The target is the Antitoxin Xre/MbcA/ParS-like toxin-binding domain-containing protein from Sphingomonadales.

Target sequence: MIAEACGLADSLGLKTGPRSPLAIANRIKAGLPLSSLERLSKAIAPDDASFPYRFVPRATLTRRKGASEPKLTVDEGNRVAAVAKVWEFAMEIYHDEIKAREFLYRSHPMLENQRPIDVATDTGIGADLVINLLGRAAYGGGA

Starting minibinder: SDKAIEKAAEKYLEKNPEIKEKYEKAGPEALERVLRFVKAFVEEDGGSPEVYVETLFFIFGLLL

Backbone model:
């Protein structure tokens, strides 16, 4: 990890409690608040109102907003957290939201002409692949 | 081969003048470094230099 703080808990809007990876995993199991998705969506794609629908169908999201404590399912939370890790890493590397978005939204031949944001939202392995690609390119082969 | 990688890089930069300008402003050390990255990826994974050049020059170029 780079010396600057990894803000996964902050990216998810988790303001209280332990911030370790295990603690975050436990909060995902308990159901991340819907606001975690909203916060991530505003960070990655502030001009795209449909971005949350990558994670939760529109009708479902509308219905949940009426609940007293709207939450994500475990599976939805896992996907949101995976994409949040990608975003945090891109921000750690570039320190610039515009550059991070340029990376995420450009298709790449190494990803079979897919955009990193699409690869990362489609599967957890895809999110890991995007993090690995960026890390290899940014930090090089070390030798 | 190194020549194939360099040729692919030259073609990519000619097609992408805004990226070429970034590497020219950064100096020859930036170009040499990204070419080493491309060589490492091609040697490790196998495959077409063009695929690696396009992605790596863009990603590294955002750091310049």
């Amino acid at each position: 990890m780079i010396a600057e703080a990894c803000g996964l808990a902050d990216s998810l809007g988790l303001k209280t409690g332990p911030r370790s990876p295990l603690a975050i995993a436990n909060r995902i199991k308990a159901g991340l608040p819907l606001s975690s998705l909203e916060r991530l969506s505003k960070a990655i794609a502030p001009d795209d109102a449909s971005f949350p629908y990558r994670f939760v169908p529109r009708a479902t999201l509308t219905r949940r907003k009426g609940a007293s404590e709207p939450k994500l399912t475990v599976d939805e939370g896992n996907r949101v957290a995976a994409v949040a890790k990608v975003w945090e890493f891109a921000m750690e590397i570039y320190h610039d939201e515009i550059k991070a978005r340029e990376f995420l939204y450009r298709s790449h031949p190494m990803l079979e002409n897919q955009r990193p944001i699409d690869v990362a939202t489609d599967t957890g392995i895809g999110a890991d692949l995007v993090i690995n690609l960026l890390g290899r390119a940014a930090y090089g082969g070390g030798a | 081969s190194d020549k194939a990688i360099e040729k692919a890089a030259e073609k990519y930069l000619e097609k992408n003048p805004e990226i070429k300008e970034k590497y020219e402003k950064a100096g020859p050390e930036a170009l040499e470094r990204v070419l080493r990255f491309v060589k490492a990826f091609v040697e490790e994974d196998g495959g077409s230099p063009e695929v690696y050049v396009e992605t790596l020059f863009f990603i590294f170029g955002l750091l310049l």

All structures and binding effects here are computed predictions, not experimental observations.

The first variant is Leu63Ile, in the binder's fourth helix, where the leucine rests against the target's Ile93, Tyr94 and Ala138. Predicted binding is essentially unchanged. Isoleucine reaches the same residues, so this hydrophobic patch seems to accept either shape. The starting sequence remains the working design.

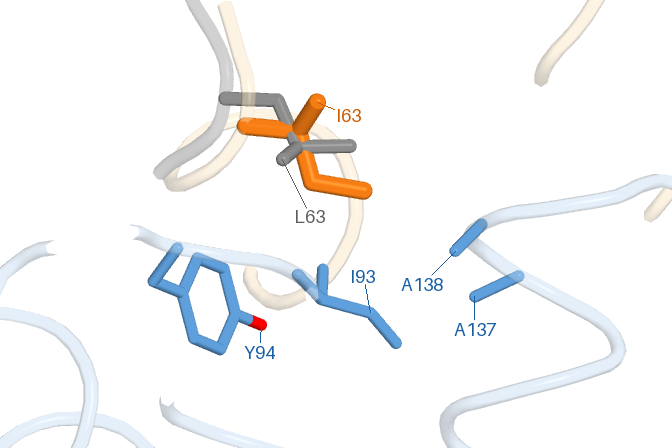
Leu63Ile near Ile93, Tyr94 and Ala138, with the old side chain gray, the new one orange and target residues blue. The close-ups each come from a single predicted structure, whose polar contacts are dashed; the description keeps to bonds found in a majority of the models.

Thr55Val/Ile59Tyr alters the same helix. Thr55 touches the target's His108, Met110 and Leu133 and hydrogen-bonds to the Met110 backbone. Ile59 lies against target Phe103, Leu133 and Ala137, and its backbone hydrogen-bonds to Tyr94. The pair is predicted to bind far worse, with no reliable placement of the binder. Either the lost hydroxyl at 55 or the bulky ring at 59 could be responsible.

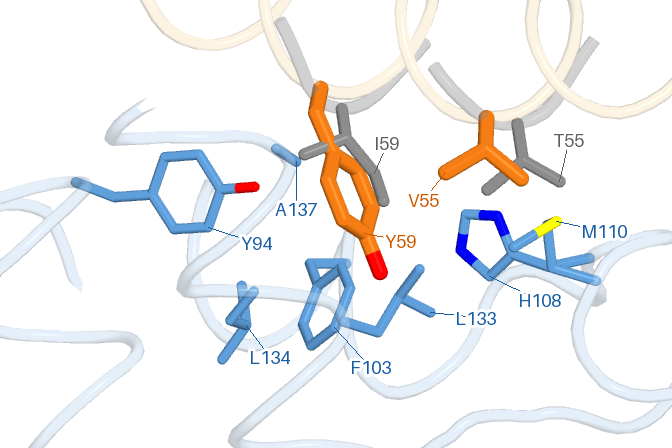
Thr55Val/Ile59Tyr, with target Tyr94, Phe103, His108, Met110 and Leu133.

Leu63His puts an imidazole where leucine meets the target's Ile93, Tyr94 and Ala138. The predicted loss is large, and the binding mode becomes uncertain. Since isoleucine is tolerated, the likely difficulty is fitting a flat, polar ring against a greasy surface.

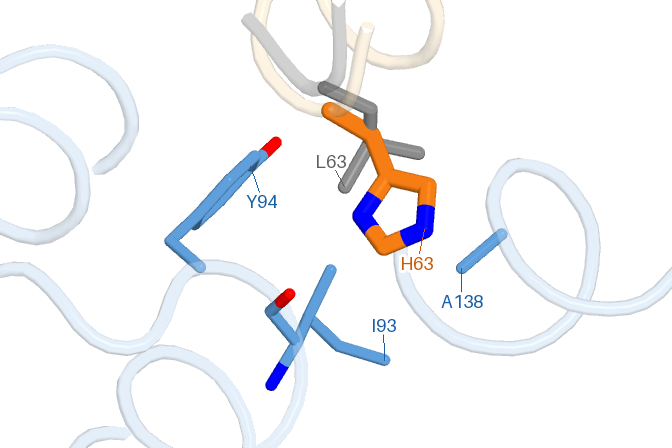
Leu63His beside target Ile93, Tyr94 and Ala138.

Ile59Leu moves the branch point of the side chain that contacts target Phe103, Leu133 and Ala137. This variant underperforms in silico and yields no trustworthy complex. The two residues match in size and hydrophobicity, which suggests that shape matters here.

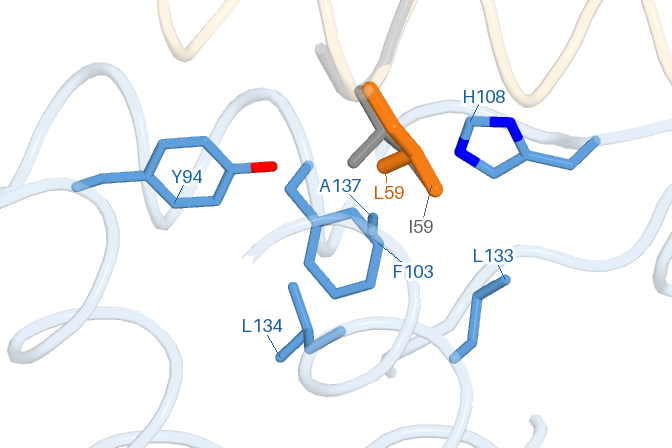
Ile59Leu among target Tyr94, Phe103, Leu133 and Ala137.

Thr55Asp brings a negative charge to the threonine's place beside target His108, Met110 and Leu133. It comes out about level by the score and is not kept. The aspartate retains the hydrogen bond to the Met110 backbone, adds one to His108 and forms a salt bridge with target Arg106, while binder Ile59 picks up His108. Contact with Leu133 is lost. The new polar interactions may only just repay the cost of stripping water from a carboxylate.

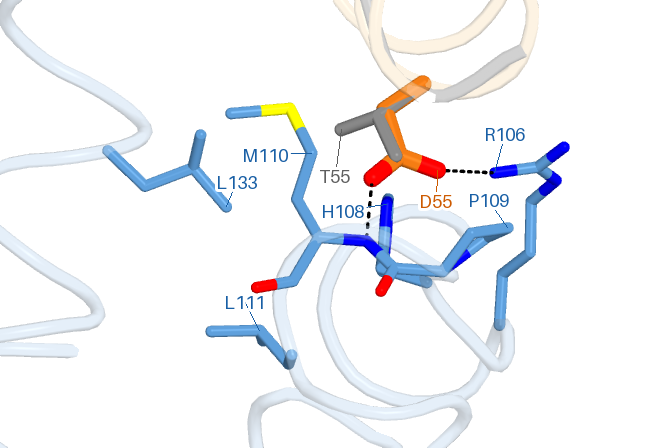
Thr55Asp with target Arg106, His108, Met110 and Leu133.

Leu62Lys replaces a leucine that sits against the target's Tyr94, Glu102 and Phe103, with its backbone hydrogen-bonded to target Lys99. The substitution is predicted to destabilize the complex severely, leaving no dependable structure. Although Glu102 could offer a countercharge, lysine probably covers the aromatic rings poorly and may be repelled by Lys99.

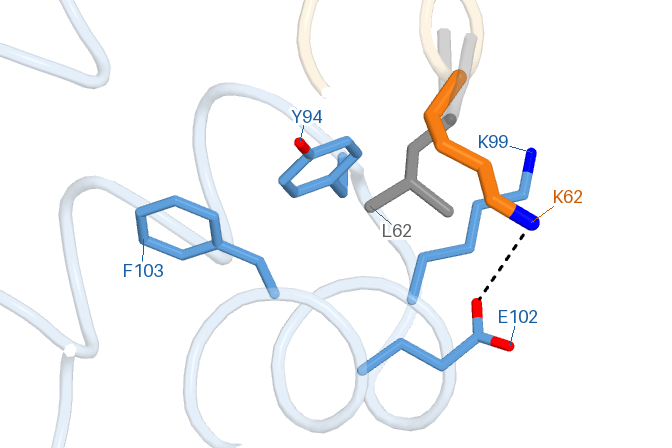
Leu62Lys with target Tyr94, Lys99, Glu102 and Phe103.

Glu54Asn shortens and neutralizes a side chain whose only partner is the target's Pro109. There is no appreciable predicted gain or loss, and the working design stands. Asparagine still touches the proline, so this contact apparently does not need the charge.

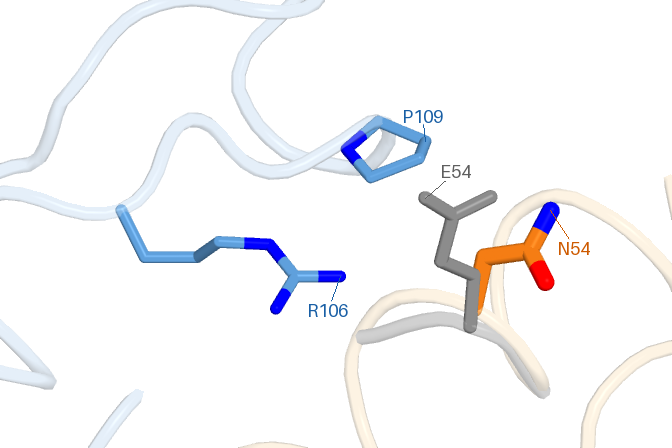
Glu54Asn near target Arg106 and Pro109.

Phe58Tyr/Ile59Tyr changes both the phenylalanine lying along target Glu102, Arg106 and His108 and the isoleucine facing Phe103, Leu133 and Ala137. It is far inferior by the score, and the binder cannot be positioned with confidence. Crowding by Tyr59 is plausible, given that even leucine is unfavorable there, but the hydroxyl added at 58 may contribute.

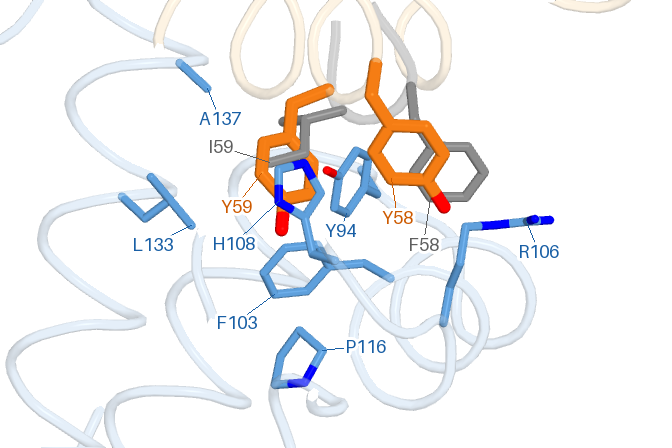
Phe58Tyr/Ile59Tyr, with target Tyr94, Phe103, Arg106, His108 and Ala137.

Thr55Ile puts a larger, wholly nonpolar side chain at the position that hydrogen-bonds to the backbone of target Met110. Predicted binding is much worse, and no convincing arrangement emerges. Extra bulk and the missing hydroxyl are both possible causes.

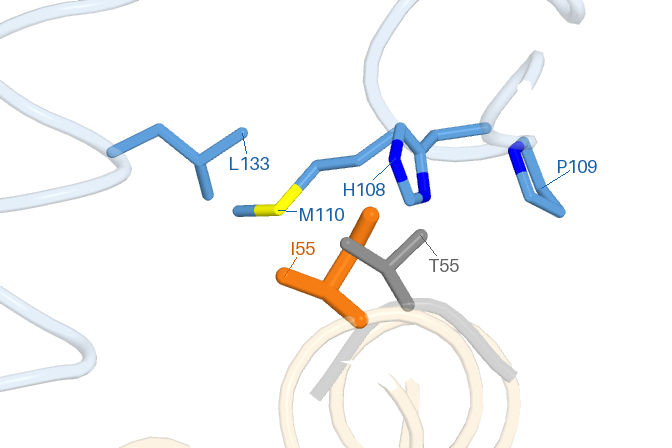
Thr55Ile against target His108, Pro109, Met110 and Leu133.

Thr55Val, now alone, keeps the threonine's shape next to target His108 and Met110 while exchanging its hydroxyl for a methyl. It underperforms badly in silico, again without a reliable complex. With size nearly constant and aspartate tolerated, the inference is that this target loop needs a hydrogen-bonding partner. Valine alone could also account for the loss with Thr55Val/Ile59Tyr.

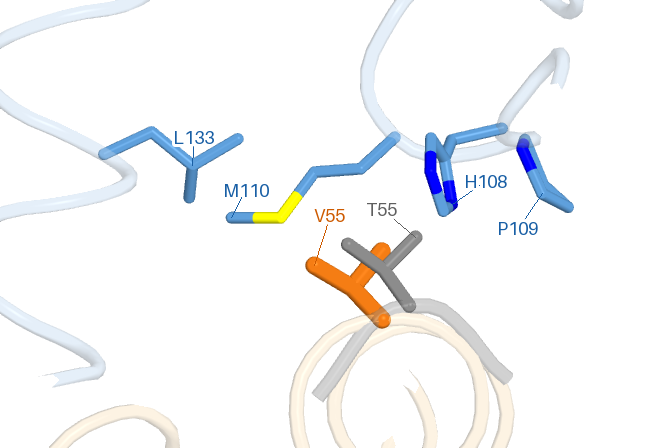
Thr55Val against target His108, Pro109, Met110 and Leu133.

Phe41Tyr, in the binder's third helix, adds a hydroxyl to the ring that leans on target Met110 and Arg136. The predicted effect is neutral, and it is not carried forward. Tyrosine keeps both contacts, so there seems to be room for the hydroxyl. Elsewhere, binder Arg33 gains a hydrogen bond to the target's Ala138 backbone, while Ile59 loses touch with Ala137.

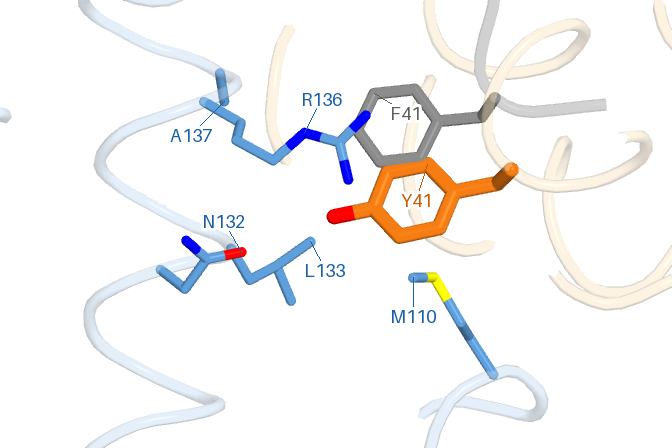
Phe41Tyr with target Met110, Leu133 and Arg136.

Leu56Phe/Phe58Tyr enlarges the leucine touching target Met110 and the ring beside Glu102, Arg106 and His108. The result is a predicted loss, with the binder's placement in doubt. The site may lack space for either addition, but neither is tested alone.

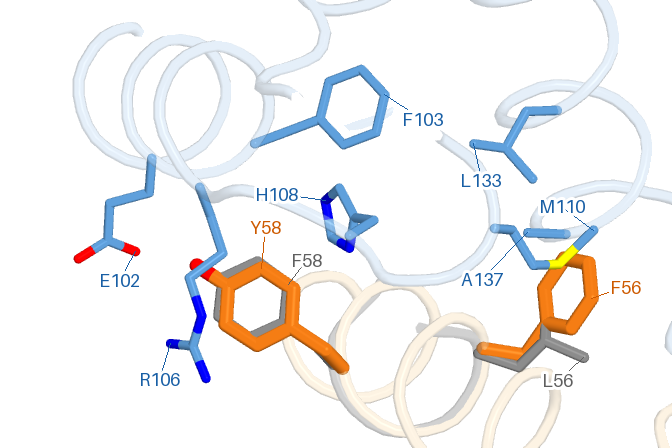
Leu56Phe/Phe58Tyr, with target Glu102, Arg106, His108 and Met110.

Phe41Met/Leu56Lys changes residues that both contact the target's Met110, with Phe41 also reaching Arg136. This variant is predicted to bind far worse and has no well-defined binding mode. Losing the ring or introducing a charge could each disrupt the hydrophobic cover over the methionine.

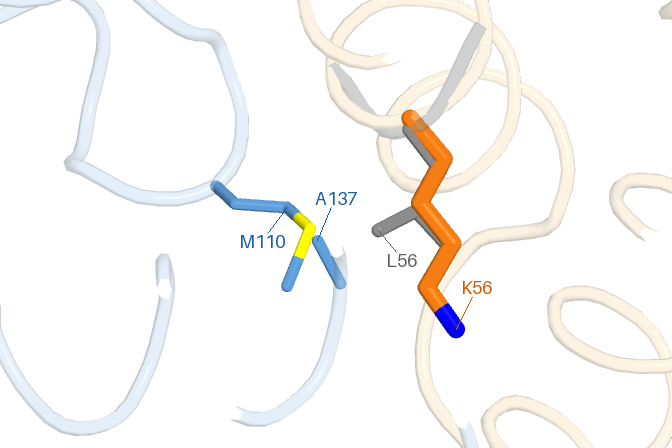
Leu56Lys laid onto the earlier design's pose, with target Met110 and Ala137.

Arg33Gln/Arg36Lys lies in the binder's third helix, where Arg33 only grazes target Ala138 and Tyr139, and Arg36 has no persistent partner. The pair outperforms the starting sequence in silico and becomes the working design. Neither new side chain holds on to the target, but binder Phe37 now packs against Tyr139. Removing an arginine may let that ring settle closer, though the effect is indirect and cannot be assigned to either substitution.

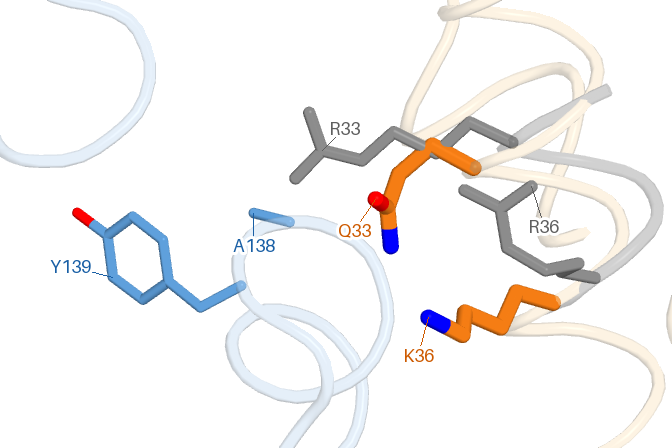
Arg33Gln/Arg36Lys near target Ala138 and Tyr139.

Ala40Lys lengthens a third-helix residue that makes no lasting contact with the target. It is predicted to stabilize the complex and joins the working design. The lysine hydrogen-bonds to the backbone of target Gly140. A glycine-rich tail offers mostly main-chain groups, and a long, flexible donor probably suits it by reaching a carbonyl that alanine cannot.

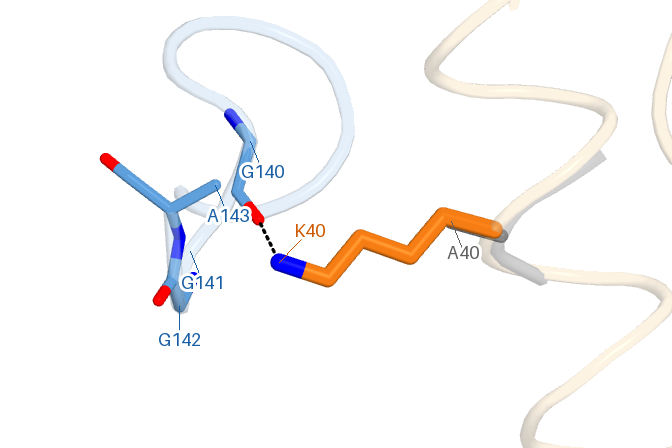
Ala40Lys beside the target's tail, Gly140 to Ala143.

Thr55Ser removes a methyl from the threonine, which in the current working design touches target His108 and Met110 but no longer shows its backbone hydrogen bond. The variant is superior by the score and is kept. Serine preserves both contacts and hydrogen-bonds to His108. Its smaller side chain probably orients the hydroxyl more freely, consistent with a site that accepts aspartate but disfavors valine and isoleucine.

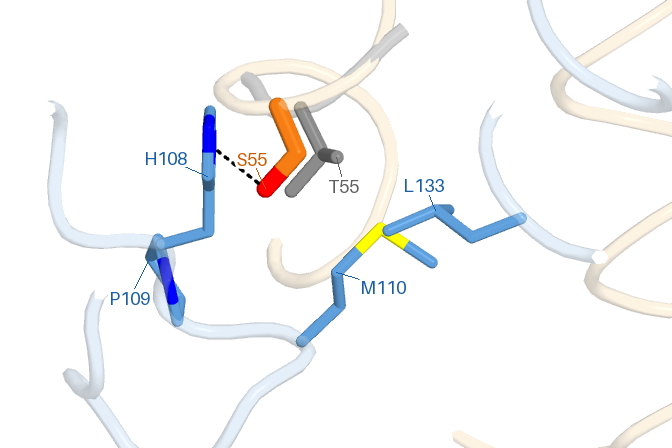
Thr55Ser with target His108, Pro109, Met110 and Leu133.

Phe60Leu trims a fourth-helix ring that just brushes target Ala137 and Ala138. Binding is predicted to be worse, so phenylalanine stays. Leucine skims only Ala137, binder Phe37 loses its contacts with Ala138 and Tyr139, and binder Leu63 loses Ala138. Phe60 therefore seems to brace its neighbors against the target while contributing little directly.

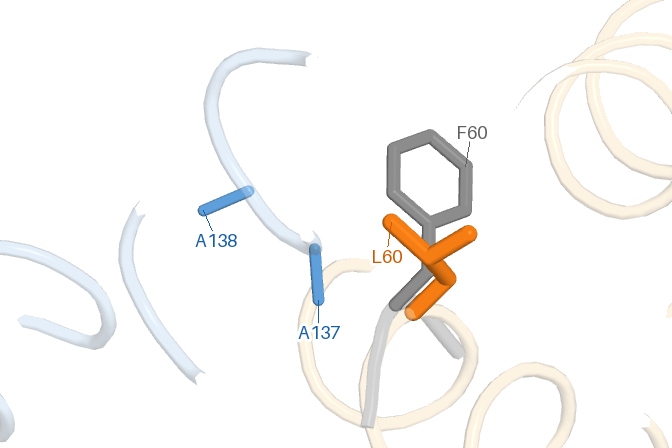
Phe60Leu near target Ala137 and Ala138.

The best design overall carries Arg33Gln/Arg36Lys/Ala40Lys/Thr55Ser. It is predicted to bind far better than the starting sequence, and its modelled interface is confident.

Final sequence: SDKAIEKAAEKYLEKNPEIKEKYEKAGPEALEQVLKFVKKFVEEDGGSPEVYVESLFFIFGLLL

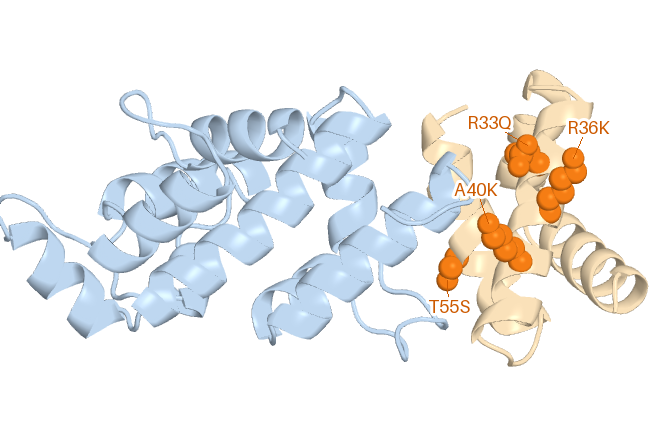
The final complex, with the target pale blue, the binder pale orange and side chains that differ from the start as orange spheres.

The predictions favor a binder whose fourth helix lays well-fitted hydrophobic side chains on the target's helices: isoleucine at 59 against Phe103 and Ala137, leucine at 62 against Tyr94 and Phe103, and leucine or isoleucine at 63 against Ile93 and Ala138. Phe58 covers target Arg106 and His108, and Phe60 appears to support the packing from behind. Position 55 wants a small hydrogen-bonding residue facing the target's His108 loop, with serine the best of those tried, whereas 54 accepts glutamate or asparagine.

On the binder's third helix, the models favor an aromatic ring at 41 over target Met110, lysine at 40 to reach the Gly140 backbone, and the Gln33/Lys36 pair, which accompanies the packing of Phe37 on Tyr139. Binder Glu44 and Asp45 form salt bridges with target Arg136, though neither is varied. The predictions argue against valine or isoleucine at 55, leucine at 59 or 60, lysine at 62 and histidine at 63. Methionine at 41, lysine or phenylalanine at 56 and tyrosine at 58 or 59 also warrant caution, although their predicted losses come only from paired substitutions.